The target is the Sushi domain of glycerotoxin paralog 1 from Glycera tridactyla.

Target sequence: VECEPLTLANGKVQSNKGSWIFGSRALFTCDDQARSVLDGPSYITCNLDAAGLTASWSGTSPTCQN

Starting antibody Fv: VH: QVQLVQSGAEVKKPGSSVKVSCKASGYTFTNYDLNWVRQAPGQGLEYLGIIAPRLGRANYNEKFKGRVTITADKSTSTAYMELSSLRSEDTAVYYCARVPTYLWEDTGNSYVWGQGTMVTVSS VL: DVVMTQSPLSLPVTLGQPASISCRSSQSLLLDDGNTYLYWFQQRPGQSPRRLIYQVSNRASGVPDRFSGSGSGTDFTLKISRVEAEDVGVYYCMQLRSGIRTFGQGTKLEIK

Here is the predicted structure of the unmutated complex.
Amino acid sequence: VECEPLTLANGKVQSNKGSWIFGSRALFTCDDQARSVLDGPSYITCNLDAAGLTASWSGTSPTCQN
Amino acid sequence: QVQLVQSGAEVKKPGSSVKVSCKASGYTFTNYDLNWVRQAPGQGLEYLGIIAPRLGRANYNEKFKGRVTITADKSTSTAYMELSSLRSEDTAVYYCARVPTYLWEDTGNSYVWGQGTMVTVSS
Amino acid sequence: DVVMTQSPLSLPVTLGQPASISCRSSQSLLLDDGNTYLYWFQQRPGQSPRRLIYQVSNRASGVPDRFSGSGSGTDFTLKISRVEAEDVGVYYCMQLRSGIRTFGQGTKLEIK
Repeated sequence: VECEPLTLANGKVQSNKGSWIFGSRALFTCDDQARSVLDGPSYITCNLDAAGLTASWSGTSPTCQN
Repeated sequence: QVQLVQSGAEVKKPGSSVKVSCKASGYTFTNYDLNWVRQAPGQGLEYLGIIAPRLGRANYNEKFKGRVTITADKSTSTAYMELSSLRSEDTAVYYCARVPTYLWEDTGNSYVWGQGTMVTVSS
Repeated sequence: DVVMTQSPLSLPVTLGQPASISCRSSQSLLLDDGNTYLYWFQQRPGQSPRRLIYQVSNRASGVPDRFSGSGSGTDFTLKISRVEAEDVGVYYCMQLRSGIRTFGQGTKLEIK
């Protein structure tokens, strides 16, 4: 069971496990750290829903702000 | 005013099936999941399975897989649990319980229990 | 298949005295999201169960503050600081891991 893949405009998203399987973390970084800052969490976690049939991200993706 | 009202007591013969209903009111039915749990006389609580009404999909305790079917009817806000091939050991009170769909967003009000349905299996 | 073991199974207590119920899991209940999905339920005689504690230590709505939960990993405790007559009943811990729920055997609390 996997979460939907994420993207980050002007940044990148990396899995700590190499996939979006439940239990993984989506790690966010901005491409130009000298000109932009991450607005929001530095990671979110892919969690199983209560029924254990689907997985959902623990929060919302951040943005890269100038 | 969240409420789960279950169908009435049943007396069944071994080998038959029973279907218990759980009617929800006071909330948006598809925003929560529903558990089914049973309790034999003088015994503890035993998990049967869960349904996600938003998905129309259920997940089951392996012990009961093949004998239990859990469904939901969104138009009537009602969940059903059907247990087949009944044995005397299936004599129990059967409960439905509302649970949060997203465990990390649980609140003090998320869990609500139905009143229970006694199912007696005897010859 | 996570096994939940409660102790004691029977707990006679004098009114006004504290009570403590232990629950142990066969696997760690700490998940990768940093949460531990361990719950306590109370069932008074003749009633449906009700939730007392969610996620180890959070009291459900309407639960008096004399009830508290604690623990981590595989070891968890429900405490009642001053037992009252209305606390008579059976207490269950429950774990949730990978969508599957498992209850402990129950602890029957009685007034001496």

Every structure here is computed, and every statement about binding is inferred from those models rather than measured.

Trial 1 makes L:R101->Y in CDR-L3 (H: and L: mark the binder's heavy and light chains, each numbered sequentially, and target residues have no prefix). The arginine hydrogen-bonds to the backbone of A50, in a target loop. Given this mutation, the variant is expected to bind about as well as the starting design, which remains the reference, meaning the best design so far. Tyrosine also bonds to that backbone, which may explain the tie. Elsewhere, H:L55 replaces H:N59 against L53, and L:D32 gains a backbone hydrogen bond with R25.

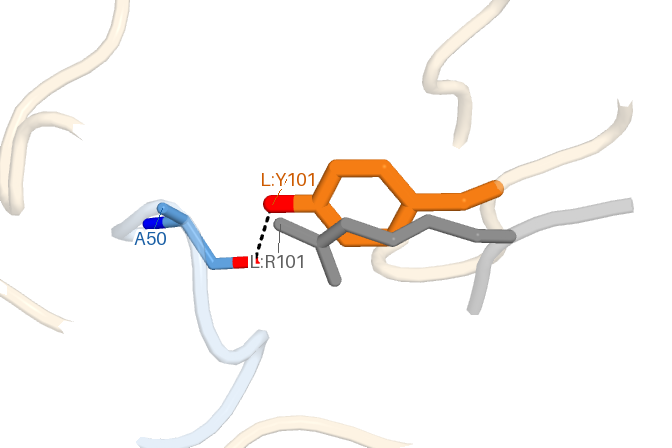
L:R101->Y beside A50, with the old side chain in gray, the new one in orange and the target in blue. Dashes in these pictures mark polar contacts in a single prediction; the discussion ignores those that don't recur across predictions.

Trial 2 makes L:L96->M, at a CDR-L3 leucine that grazes A50. The variant is predicted to bind less strongly than the reference. It has no reliable modelled placement, so its contacts are unknown. The branched leucine may support the surface around A50 better than a flexible methionine can.

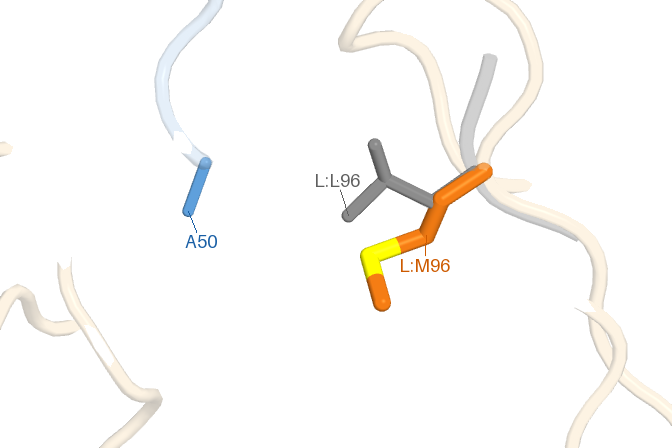
L:L96->M, shown with target residue A50.

Trial 3 makes H:D33->W in CDR-H1, where the aspartate lightly touches A50 and A51. For this variant, the interface is predicted to bind worse than that of the reference. No convincing complex emerges, perhaps because an indole ring is too bulky to sit so near the target loop.

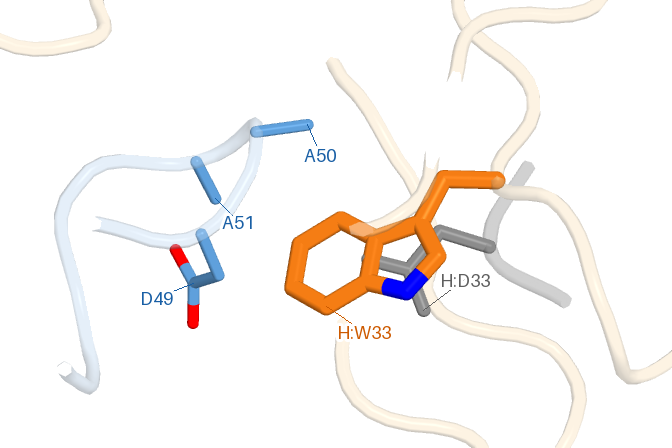
H:D33->W, shown with target residues D49, A50 and A51.

Trial 4 combines H:R54->K, H:A58->T and H:Y102->H. In CDR-H2, H:R54 forms a salt bridge with D49 and a hydrogen bond to T54, while H:A58 brushes L53. In CDR-H3, H:Y102 rests against D49 and S56. Given these mutations, the variant is expected to fall short of the reference in binding. Its position on the target is uncertain. Lysine keeps the charge but lacks arginine's broad hydrogen-bonding group, which could matter, although the three effects cannot be separated.

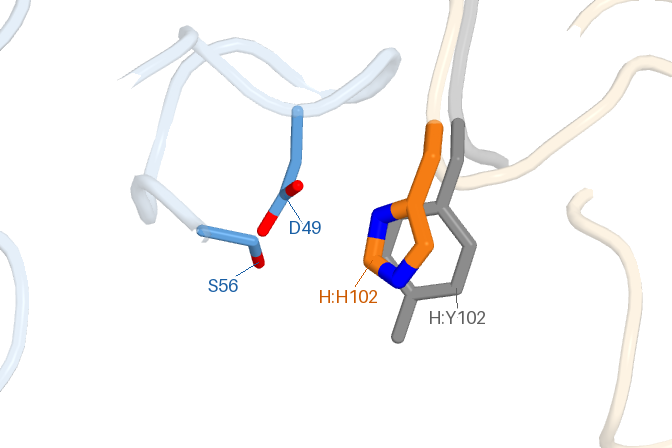
H:Y102->H, shown with target residues D49 and S56.

Trial 5 combines H:N59->L, H:W104->M and L:L96->V. H:N59, in CDR-H2, hydrogen-bonds to the A51 backbone and contacts L53. H:W104, in CDR-H3, lies across N47, L48, S56 and S58, and L:L96 grazes A50. The variant is predicted to bind less strongly than the reference, and its modelled arrangement is unreliable. Leucine has no side-chain hydrogen bond to offer and methionine lacks tryptophan's wide face, so more than one cause is plausible.

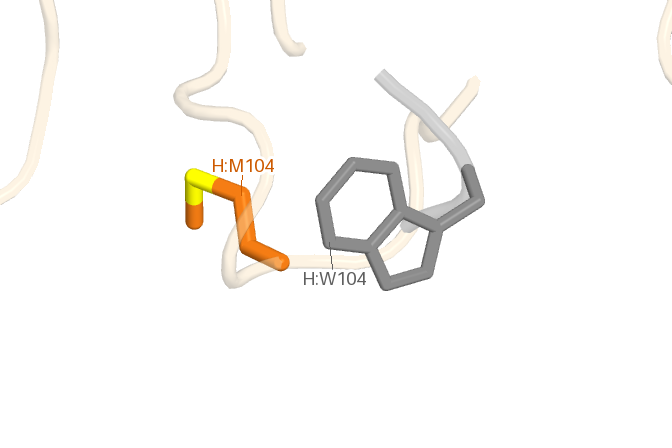
H:W104->M, with the reference binder overlaid on the variant and no target residue near enough to draw.

Trial 6 combines H:R57->F in CDR-H2 with H:P100->I and H:T101->H in CDR-H3. The arginine leans on L53, the proline just reaches A50, and the threonine's backbone hydrogen-bonds to that of A50. For this variant, the interface is predicted to bind worse than the reference's. There are no trustworthy new contacts to read. Removing proline might loosen CDR-H3, but no single mutation can be blamed.

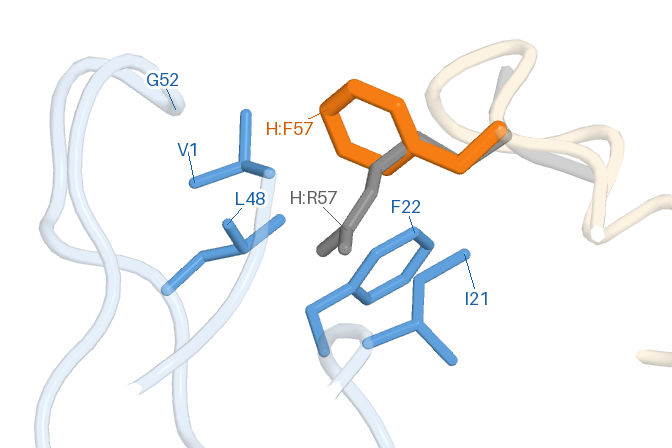
H:R57->F, with the reference binder overlaid on the variant and target residues V1, I21, F22, L48 and G52 drawn.

Trial 7 makes L:D33->N in CDR-L1. The aspartate sits against the target strand residues T45 and N47 and hydrogen-bonds to N47. Given this mutation, binding is expected to fall short of the reference. The model does not settle on a dependable complex, so contacts cannot explain the cost of removing the charge while keeping nearly the same shape.

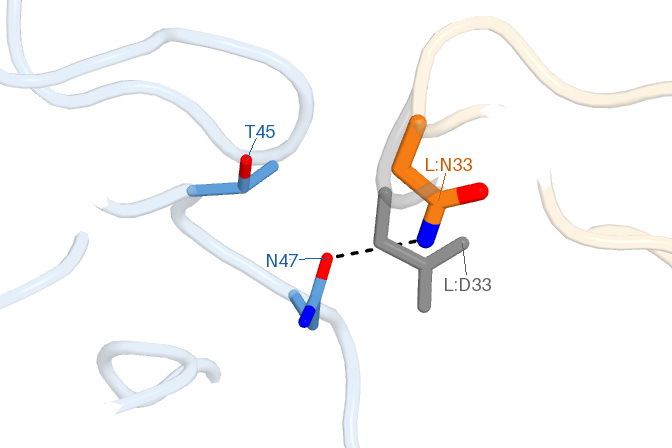
L:D33->N, shown with target residues T45 and N47.

Trial 8 combines H:Y102->K, H:L103->P and L:D33->N. In the reference, the tyrosine contacts D49 and S56, its CDR-H3 neighbour H:L103 contacts A50, and the aspartate engages T45 and N47. The variant is predicted to bind far more strongly, and it becomes the reference with all three mutations.

H:K102 only skims D49 and S56, while H:P103 fits against both D49 and A50. L:N33 keeps the strand contacts and the hydrogen bond to N47, and the salt bridge from H:R54 to D49 disappears. Proline may hold CDR-H3 in a shape that suits the target loop, and lysine may offer a favorable charge near D49, but neither is tested alone. Since L:D33->N loses by itself, either its effect depends on the heavy-chain pair or that pair outweighs its cost.

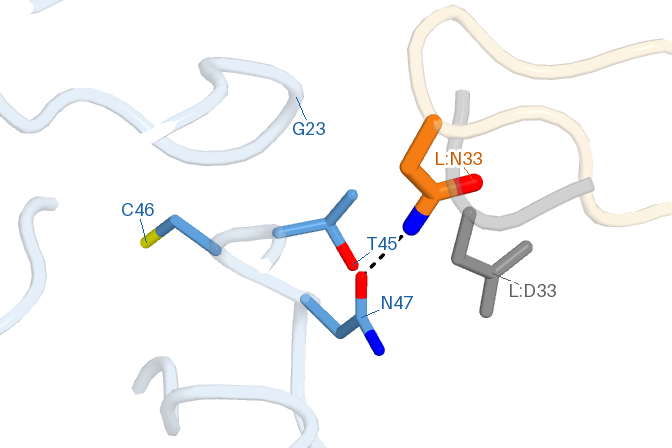
L:D33->N, shown with target residues G23, T45, C46 and N47.

Trial 9 makes H:D33->A, trimming the aspartate that borders A50 and A51. For this variant, the interface is predicted to bind worse than the new reference's. Alanine makes no consistent contact with the target, and H:W104 loses a contact it has with D49 in the reference. Bulk alone cannot explain losses with both alanine and tryptophan, which suggests that the carboxylate helps organize this part of the site.

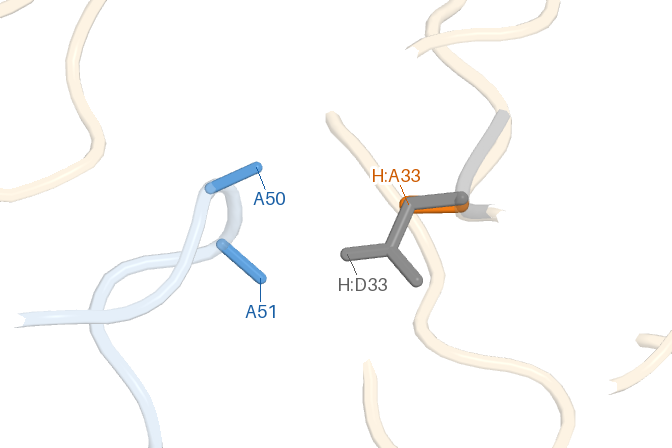
H:D33->A, shown with target residues A50 and A51.

Trial 10 makes L:R101->Y on the current reference, where the arginine still hydrogen-bonds to the A50 backbone. The variant is predicted to bind more strongly, and it becomes the reference. Tyrosine keeps that bond, and H:W104 again loses its D49 contact, so the contacts do not account for the gain. The same mutation is about neutral in trial 1, so the ring may fit better alongside the trial 8 mutations.

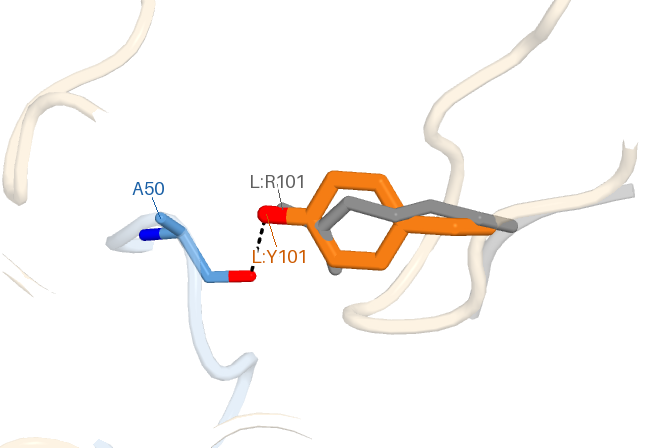
L:R101->Y, shown with target residue A50.

Trial 11 makes H:D33->M, at the CDR-H1 aspartate on the edge of A50 and A51. Given this mutation, the variant is expected to fall far short of the reference in binding. It cannot be placed on the target with confidence. Small, aromatic and flexible nonpolar replacements all lose here, consistent with a need for aspartate's short, charged side chain.

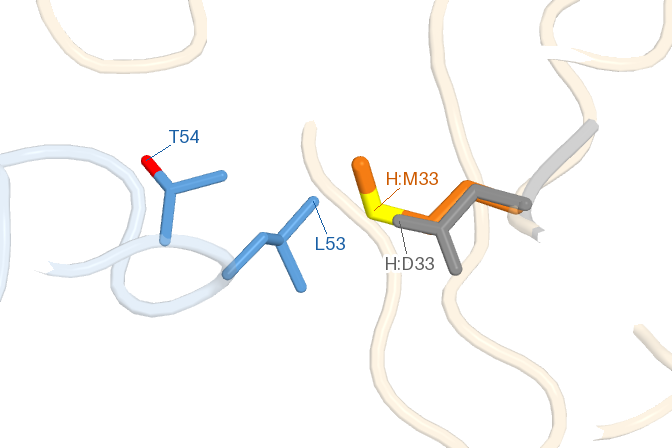
H:D33->M, with the reference binder overlaid on the variant and target residues L53 and T54 drawn.

Trial 12 makes L:D32->K in CDR-L1, where the aspartate forms a salt bridge with K17 and rests on G23. For this variant, the interface is predicted to bind worse than the reference's. The new lysine sits close to K17, so the likely cause is an attraction turned into repulsion between two positive charges.

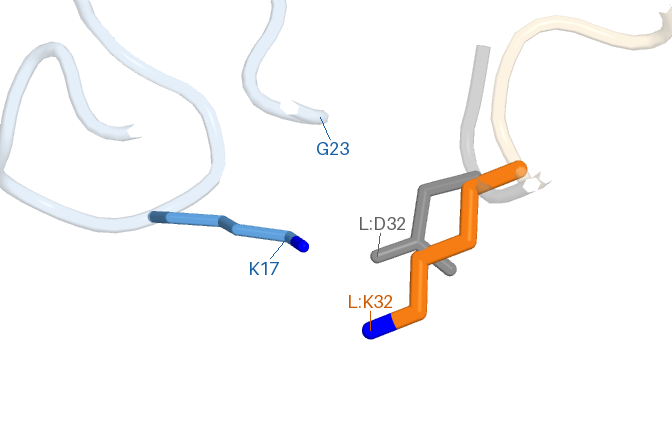
L:D32->K, shown with target residues K17 and G23.

Trial 13 combines H:R54->D, H:R57->K and H:T101->I. In the reference, H:R54 now only grazes T54, H:R57 lies against L53, and H:T101 contacts D49 while bonding backbone to backbone with A50. Given these mutations, the variant is expected to trail the reference in binding. H:D54 has no stable target contact and H:K57 scarcely reaches L53, whereas H:I101 keeps both of threonine's interactions. This points toward the CDR-H2 mutations, though neither is isolated.

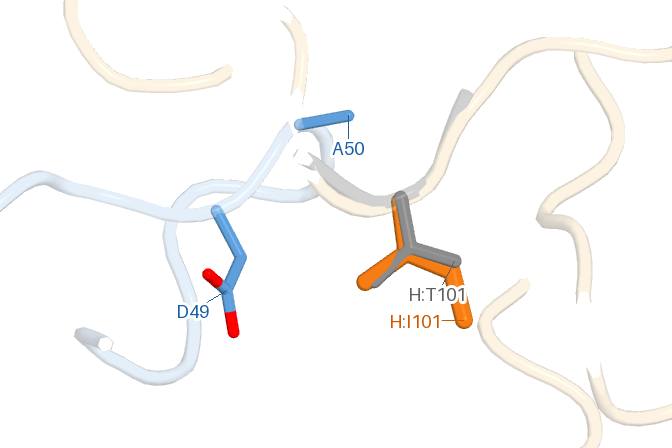
H:T101->I, shown with target residues D49 and A50.

Trial 14 combines H:R54->D with L:L96->N and L:S98->Y in CDR-L3. All three original residues make only marginal contact: the arginine with T54, the leucine with A50, and the serine with L48 and G52. The variant is predicted to bind far less strongly than the reference. No dependable binding geometry emerges. The charge reversal, the polar replacement for leucine and the added bulk could each contribute.

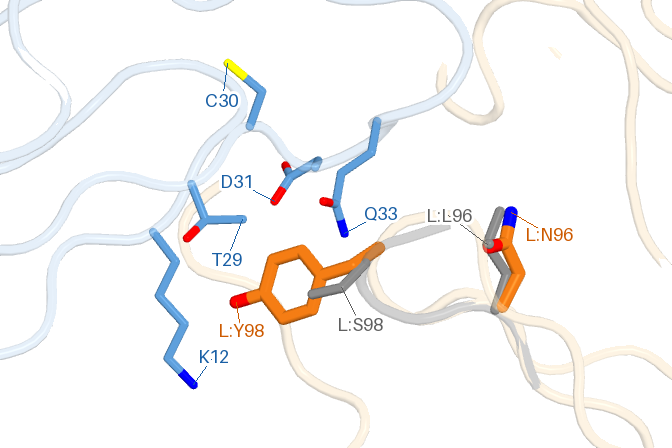
L:S98->Y and L:L96->N, with the reference binder overlaid on the variant and target residues K12, T29, C30, D31 and Q33 drawn.

Trial 15 makes H:T101->H alone, at the threonine that touches D49 and shares a backbone hydrogen bond with A50. For this variant, the interface is predicted to bind slightly better, and it becomes the reference. Histidine retains both interactions. Its polar ring may suit D49 a little better, although no new contact shows this. The result suggests that the loss in trial 6 comes from the accompanying mutations or the earlier background.

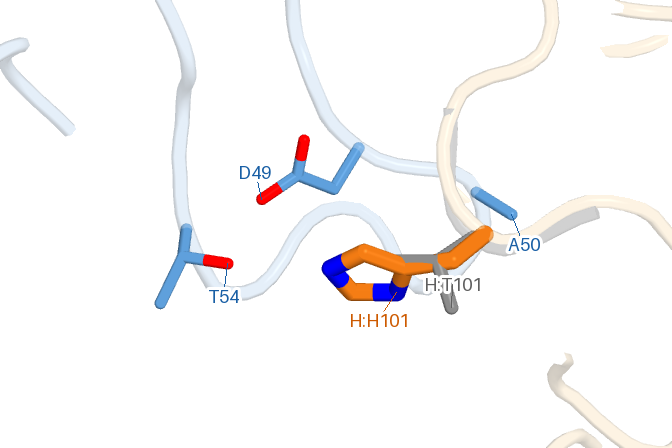
H:T101->H, shown with target residues D49, A50 and T54.

The best design of the series carries H:T101->H, H:Y102->K, H:L103->P, L:D33->N and L:R101->Y. It is predicted to bind far better than the start, with moderate confidence in the modelled interface.

Final design: VH: QVQLVQSGAEVKKPGSSVKVSCKASGYTFTNYDLNWVRQAPGQGLEYLGIIAPRLGRANYNEKFKGRVTITADKSTSTAYMELSSLRSEDTAVYYCARVPHKPWEDTGNSYVWGQGTMVTVSS VL: DVVMTQSPLSLPVTLGQPASISCRSSQSLLLDNGNTYLYWFQQRPGQSPRRLIYQVSNRASGVPDRFSGSGSGTDFTLKISRVEAEDVGVYYCMQLRSGIYTFGQGTKLEIK

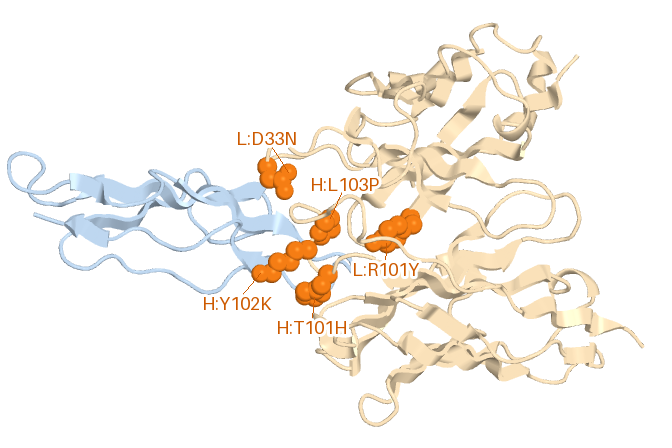
The whole final complex, with the target in pale blue, the binder in pale orange and side chains that differ from the start as orange spheres.

The predictions favor a binder that surrounds the target loop from D49 to T54 and hydrogen-bonds to its backbone, since A50 and A51 offer little side chain to grip. L:Y101 and the backbone of H:H101 bond to A50, and the amide of H:N59 bonds to A51. Nonpolar surfaces complete the fit, with H:I50 on both alanines, H:P103 on D49 and A50, and H:L55 on T54, while the long H:R57 lies along L53. On the flanks, the models favor a broad aromatic at H:W104, a negative charge at L:D32 facing K17, and a small hydrogen-bonding side chain at L:N33 facing N47. That asparagine is supported only together with H:K102 and H:P103, and L:Y101 helps only with those three present.

The predictions argue against a positive charge facing K17 and against nonpolar replacements for H:D33. They also favor keeping L:L96 and, on the weaker evidence of combined mutations, H:R54 and H:P100. A residue that makes little contact with this target is not necessarily free to change.